The starting design is a 65-residue minibinder that lays two helices against a mostly helical patch of its target, an Azotobacter response regulator containing a CheY-like receiver domain and an AraC-type DNA-binding domain. All structures and outcomes here are computed, not measured.

Target sequence: MAMIRKVLLVEDEPVLAENLKAYLETRRCEVRVAHDGAGALALAASFGPDILVLDYCLPDMDAFQLLDALRGRYDGERVLMTGHPSGAVCDDAAHRGIVNILLKPFPLADLGRVVCKPQVARRERTR

Starting binder: SLTADQYFEKNAKELIAITRKRLMKAAKEGDEAMIRKHSANFIGQLAVIIEVYLELRELEEEARQ

Modelled complex:
């Protein structure tokens, strides 16, 4: 039985968030959007996501501050989106075991590949 | 329910409006870095809107048999 992946998308740009959500929904994901770190903390508890897709720069904190706040409370997959990758950002991500970094602007297929690459279920790509 | 064309129109109009407001503010303030940031964001988000549009068009084509 194919499991519907629960995605918490943390992105403060409203049009981008809506479009990433729409794309992931075409890939049979259940998506909730938070526009800031505080919203993400609340939704992480109530929604119970399988994967966290988050922008590095949020209006109230950065992605690493959010992940530190989630330590011990969220142990799912983590995907970082950034428009300005730097050595420091990549190093900090590596120290936290974050292997999936998407450089904006990224092809939506890369987002799909990372989010829809679960060890349990690998479906054929929709054309 | 929105068609792919209606989805594209809604999102493109919203992106243009947001971007115009941000660019006008940055230009008024003389903030060159912010002008570059908002311009790059516009290009990236427009690419995403187009890609979603194409996905939705494909789904509509599949539904027509």
């Amino acid at each position: 039985m194919a499991m519907i992946r629960k995605v918490l998308l943390v992105e403060d740009e409203p049009v981008l968030a809506e479009n990433l959500k729409a794309y992931l929904e075409t890939r049979r994901c259940e998506v909730r959007v938070a526009h800031d770190g505080a919203g993400a903390l609340a939704l992480a508890a109530s929604f119970g996501p399988d994967i966290l897709v988050l922008d590095y720069c949020l209006p109230d904190m950065d992605a690493f501050q959010l992940l530190d706040a989630l330590r011990g409370r969220y142990d799912g997959e983590r995907v970082l989106m950034t428009g300005h990758p730097s050595g420091a950002v990549c190093d900090d991500a590596a120290h936290r075991g974050i292997v999936n970094i998407l450089l904006k602007p990224f092809p939506l297929a890369d987002l799909g590949r990372v989010v829809c690459k679960p060890q349990v279920a690998r479906r054929e790509r929709t054309r | 329910s929105l068609t792919a064309d209606q989805y594209f129109e809604k999102n493109a109009k919203e992106l243009i409006a947001i971007t115009r407001k941000r660019l006008m503010k940055a230009a008024k303030e003389g903030d060159e870095a912010m002008i570059r940031k908002h311009s790059a964001n516009f290009i990236g988000q427009l690419a995403v809107i187009i890609e979603v549009y194409l996905e939705l068009r494909e789904l509509e084509e599949e539904a027509r048999q």

On the binder's first helix, Tyr7 and Asn11 hydrogen-bond to target Asn19, Glu14 rests on target Val15, and Arg22 pairs with target Glu13. The second helix, from Gln45 to Leu59, runs along target Leu16, Asn19, Tyr23 and Thr26 and also meets target Leu108.

The first mutant has aspartate in place of Glu55, which lies against target Tyr23 and forms a salt bridge with target Arg27. So here's the deal: it is predicted to bind far worse. No reliable bound arrangement emerges. Aspartate keeps the charge, so its shorter reach is the likely problem.

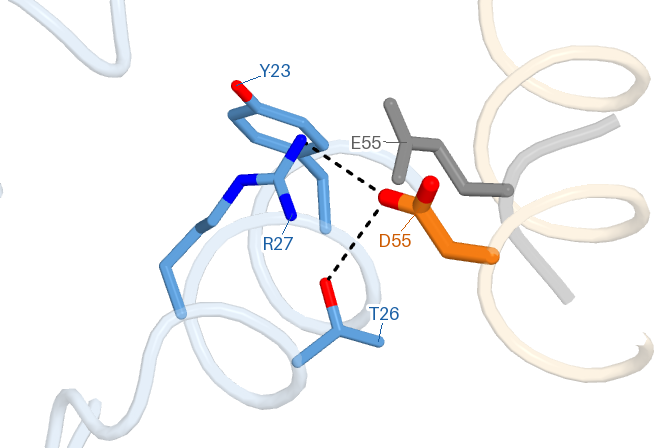
Aspartate in place of Glu55, with the old side chain gray, the new one orange, and target Tyr23, Thr26 and Arg27 blue. Dashes in these pictures mark polar contacts in a single prediction; the discussion ignores those that don't recur across predictions.

Next come leucine in place of Ile49, which touches target Val15, and glycine in place of Glu55, the partner of target Tyr23 and Arg27. Together they render the binder far less sticky in the prediction, and its placement is uncertain. Glycine removes a contacting side chain and tends to loosen helices, but this pair alone can't assign blame.

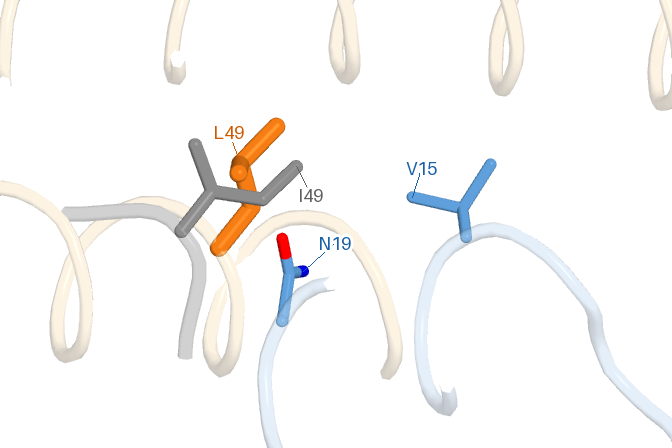
Leucine in place of Ile49, with target Val15 and Asn19.

Glutamine in place of Glu14 removes the charge from a side chain resting on target Val15. With it, predicted affinity falls steeply, and no dependable complex forms. The two residues are nearly the same size, so that contact doesn't explain the loss.

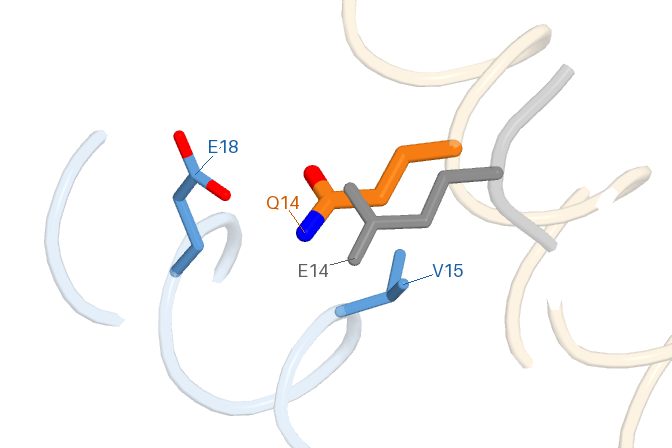
Glutamine in place of Glu14, with target Val15 and Glu18.

Isoleucine in place of Glu14 offers the same target valine a greasy neighbor. This binder is expected to engage far less tightly than the running best, still the starting design. It also lacks a convincing placement, which suggests that hydrophobicity can't replace whatever glutamate provides.

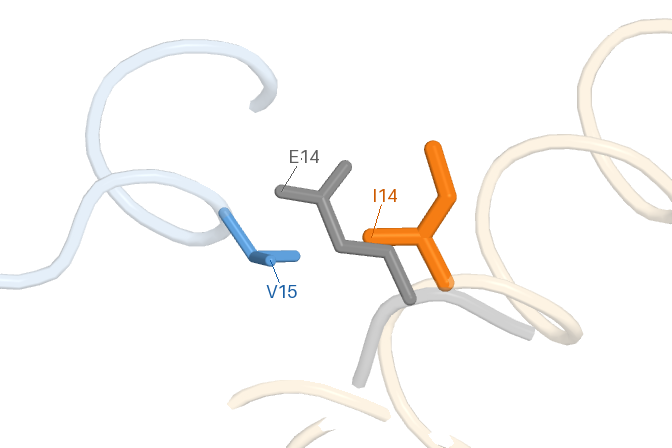
Isoleucine in place of Glu14, with target Val15.

Now take leucine in place of Ile49 alone, changing another neighbor of target Val15. Carrying it, the binder is predicted to attach far more firmly, and it becomes the running best. Leu49 sits against target Asn19. Binder Tyr7 gains packing and a backbone hydrogen bond with target Glu18, while binder Asn11 loses its bond to target Asn19. Moving the side chain's branch one carbon outward probably lets the helices settle better. The result also points to glycine as the trouble in the earlier pair.

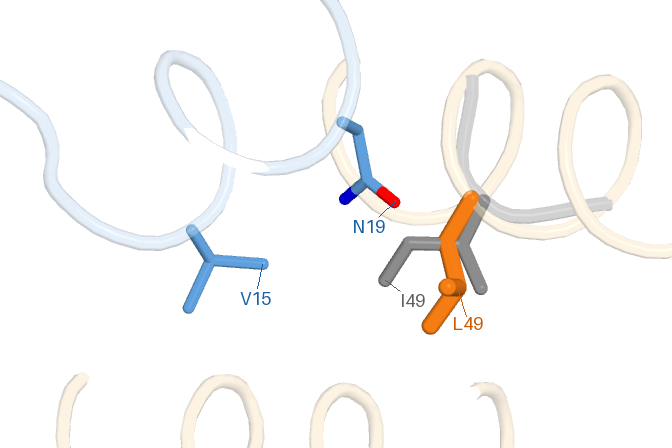
Leucine in place of Ile49, with target Val15 and Asn19.

Serine in place of Asn41 shortens a residue that now hydrogen-bonds to target Glu13. The deal here is that predicted binding is about the same, so Asn41 stays. Serine hardly reaches that glutamate, suggesting the bond is dispensable. Elsewhere, target Glu18 gains a salt bridge with binder Lys10 but also comes near the like charge of binder Glu14.

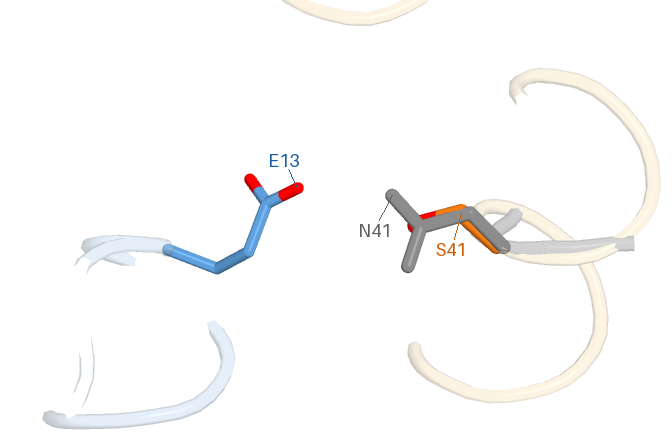
Serine in place of Asn41, with target Glu13.

Threonine in place of Val48 puts a hydroxyl on a side chain nestled against target Leu16 and Leu108. It renders the modelled binder stickier and is carried forward. Threonine has much the same shape and keeps both contacts, so they don't explain the gain.

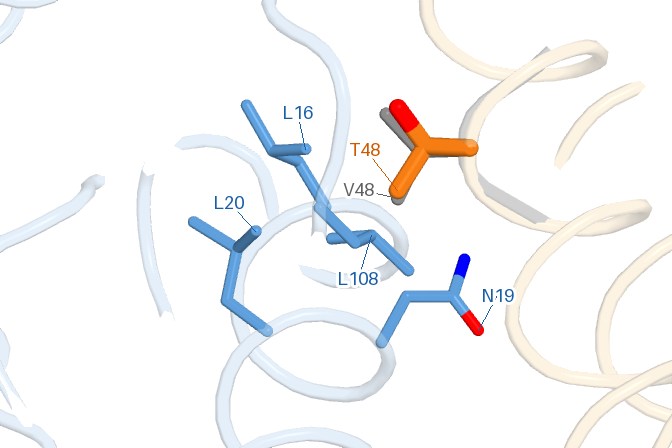
Threonine in place of Val48, with target Leu16, Asn19, Leu20 and Leu108.

Phenylalanine in place of Leu15 enlarges a binder residue touching target Val15. With this substitution, computed affinity drops sharply, leaving no trustworthy bound structure. The rigid ring may not fit where leucine does.

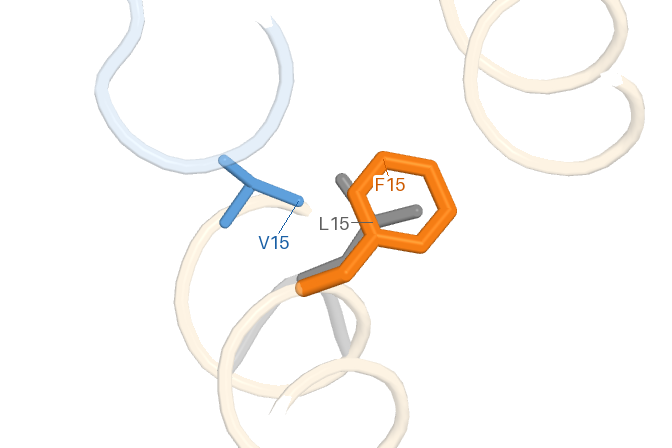
Phenylalanine in place of binder Leu15, with target Val15.

Isoleucine in place of Leu49, which contacts target Asn19, restores the starting residue. This binder is predicted to engage far less tightly than the running best. Position 49 returns to target Val15, binder Asn11 regains its bond to target Asn19, and binder Tyr7 loses its bond to the backbone of target Glu18. The reversal supports the idea that leucine's shape improves the seating.

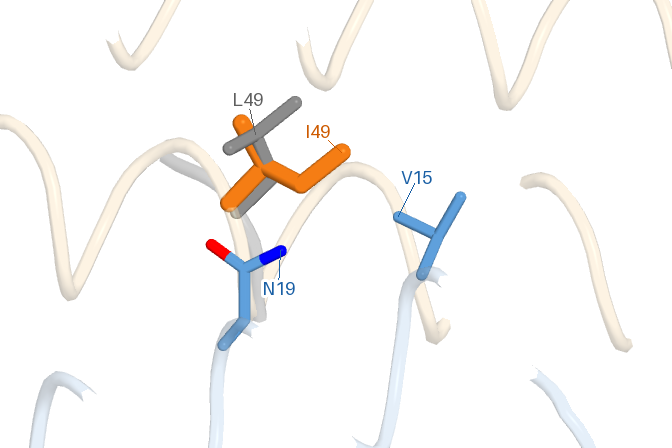
Isoleucine in place of Leu49, with target Val15 and Asn19.

Another mutant combines isoleucine in place of Glu14, beside target Val15, with tryptophan in place of Gln45, which touches target Leu16 and hydrogen-bonds to its backbone. Carrying both, the binder is expected to attach far less firmly, and it finds no clear docking position. Tryptophan is bulky and lacks glutamine's amide, but Ile14 was already damaging alone, so tryptophan's share is unknown.

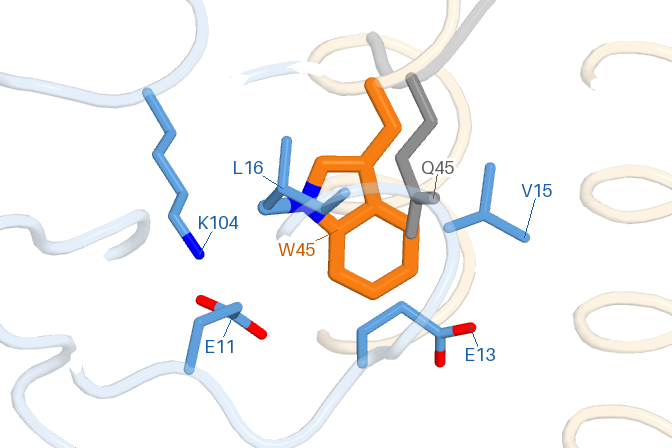
Tryptophan in place of Gln45, with target Glu11, Glu13, Val15, Leu16 and Lys104.

Serine in place of Asn41, the hydrogen-bond partner of target Glu13, comes up again, now alongside Thr48. Here's how it goes: predicted binding is about the same, and the running best is unchanged. Serine again only grazes the glutamate, so that bond seems to add little.

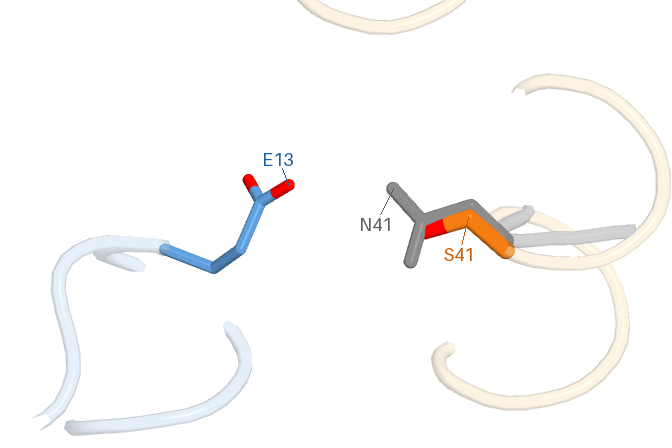
Serine in place of Asn41, with target Glu13.

Then come leucine in place of Asn11, which only brushes target Val15, Glu18 and Asn19, and isoleucine in place of Glu55, which still contacts target Tyr23 and Arg27. With these, predicted affinity rises, and both are kept. Leu11 settles against target Val15 and Glu18, while Ile55 stays on target Tyr23 without the salt bridge. Added nonpolar packing is a plausible cause, though neither substitution can be credited separately. Covering the tyrosine may matter more than charge, which would fit the results with the smaller aspartate and glycine.

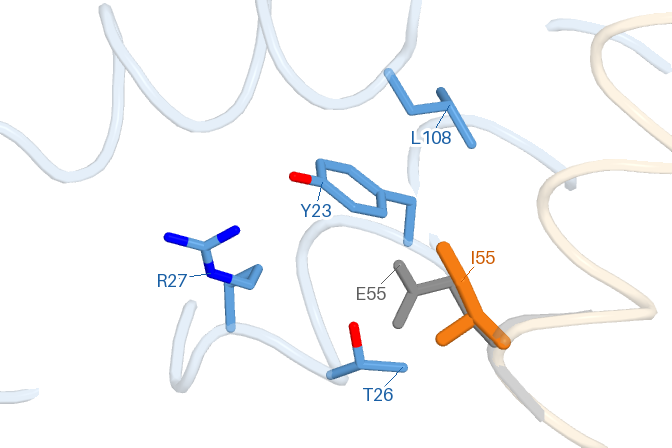
Isoleucine in place of Glu55, with target Tyr23, Thr26, Arg27 and Leu108.

Valine in place of Leu15 shrinks that binder contact with target Val15. The resulting binder is modelled as engaging less tightly than the running best. The contact survives, but valine is shorter and less suited to a helix, so it probably fills the spot less well.

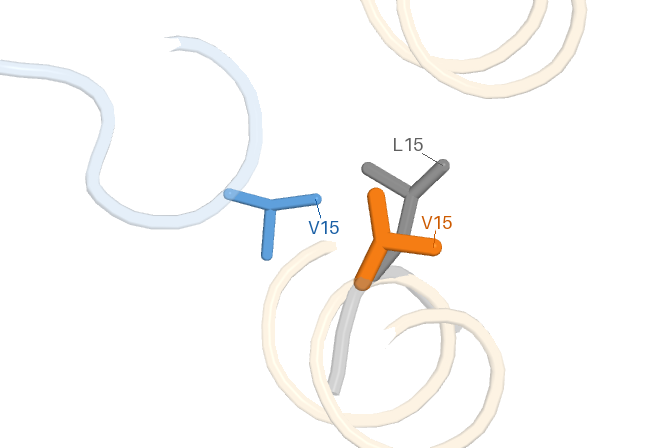
Valine in place of binder Leu15, with target Val15.

The next pair is leucine in place of Gly44, which scarcely meets target Pro105, and asparagine in place of Thr48, now against target Leu16, Asn19 and Leu108. Carrying them, the binder is predicted to attach far less firmly. Leu44 does reach the proline. Asn48 keeps target Leu108 and makes a backbone hydrogen bond with target Asn19, but gives up target Leu16. Binder Leu11 trades target Val15 for Asn19, and binder Val52 picks up target Tyr23. The lost hydrophobic contacts may outweigh the new ones, and either substitution could be responsible.

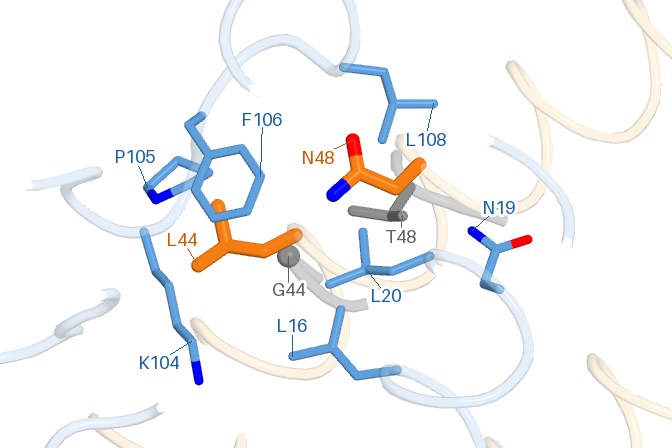
Asparagine in place of Thr48 and leucine in place of Gly44, with target Leu16, Asn19, Pro105 and Leu108 among the residues drawn.

Lysine in place of Leu59 puts a charge on the residue lying against target Thr26. The deal with this one is that computed binding is about the same, and Leu59 stays. Lysine keeps the contact, presumably through the hydrocarbon part of its side chain.

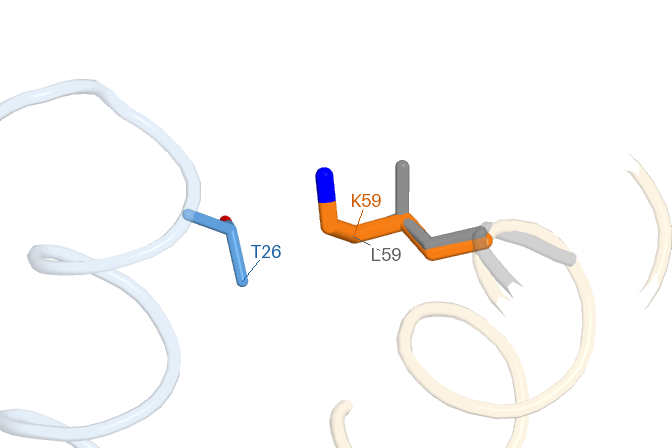
Lysine in place of Leu59, with target Thr26.

Threonine in place of Glu51 changes a residue that leans on target Leu108 and hydrogen-bonds to its backbone. It renders the binder far less sticky, by prediction. The binder docks differently, with Thr51 against target Leu16, Pro105 and Phe106. Threonine is probably too short for the backbone bond, which may help hold the helix in register.

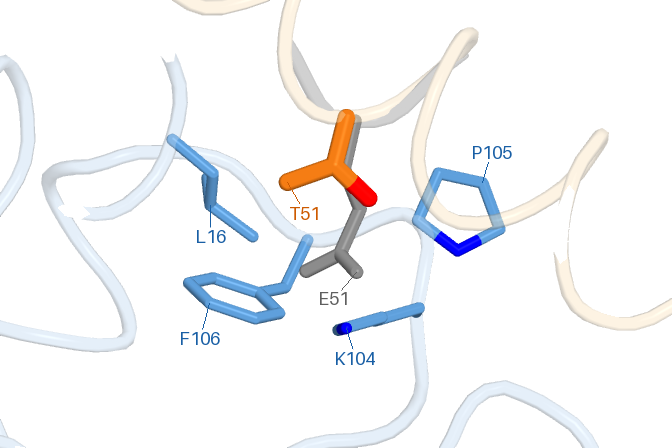
Threonine in place of Glu51, with the old binder laid onto the new pose beside target Leu16, Lys104, Pro105 and Phe106.

Lysine in place of Glu51 offers a long, oppositely charged side chain at the same contact with target Leu108. With it, predicted affinity falls a long way. Lys51 makes only glancing contact there, and binder Leu11 comes off target Val15. Lysine's charged amine can't accept a hydrogen bond from a backbone NH, so length alone seems insufficient.

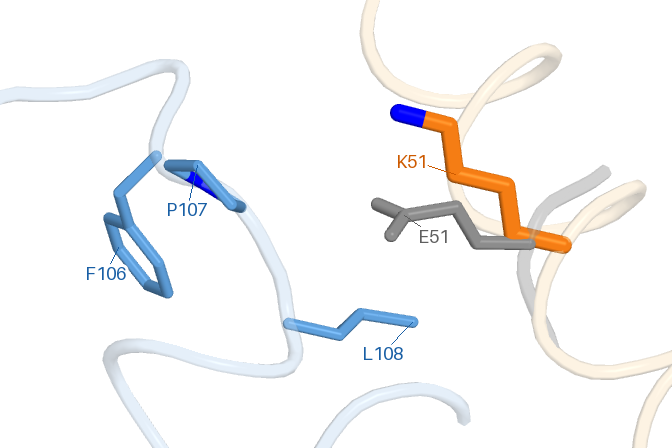
Lysine in place of Glu51, with target Phe106, Pro107 and Leu108.

The best design overall has leucine in place of Asn11, threonine in place of Val48, leucine in place of Ile49 and isoleucine in place of Glu55. It is predicted to bind far better than the start, with a confidently modelled interface.

Final binder: SLTADQYFEKLAKELIAITRKRLMKAAKEGDEAMIRKHSANFIGQLATLIEVYLILRELEEEARQ

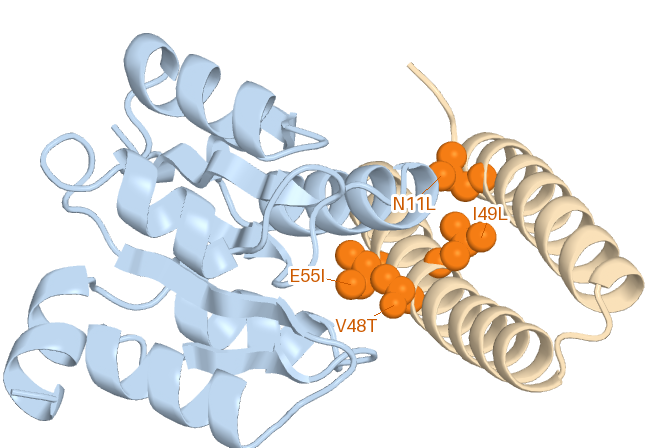
The whole final complex, with the target pale blue, the binder pale orange, and side chains that differ from the start as orange spheres.

For this target, the predictions favor snug, medium-sized side chains along its helix. Leucine at binder position 49, against target Asn19, is the clearest preference. They also favor threonine at 48 against target Leu16 and Leu108, leucine at 15 and glutamate at 14 beside target Val15, and, as a pair, leucine at 11 on target Val15 and Glu18 with isoleucine at 55 on target Tyr23.

Among polar contacts, the best supported is binder Glu51 bonding to the backbone of target Leu108. Binder Tyr7, Arg22 and Gln45 also make polar contacts in the final model, though none is tested alone, while position 41 tolerates serine and 59 lysine. The predictions argue against isoleucine at 49, aspartate or glycine at 55, a larger or smaller residue at 15, replacing glutamate at 14 or 51, and combining leucine at 44 with asparagine at 48.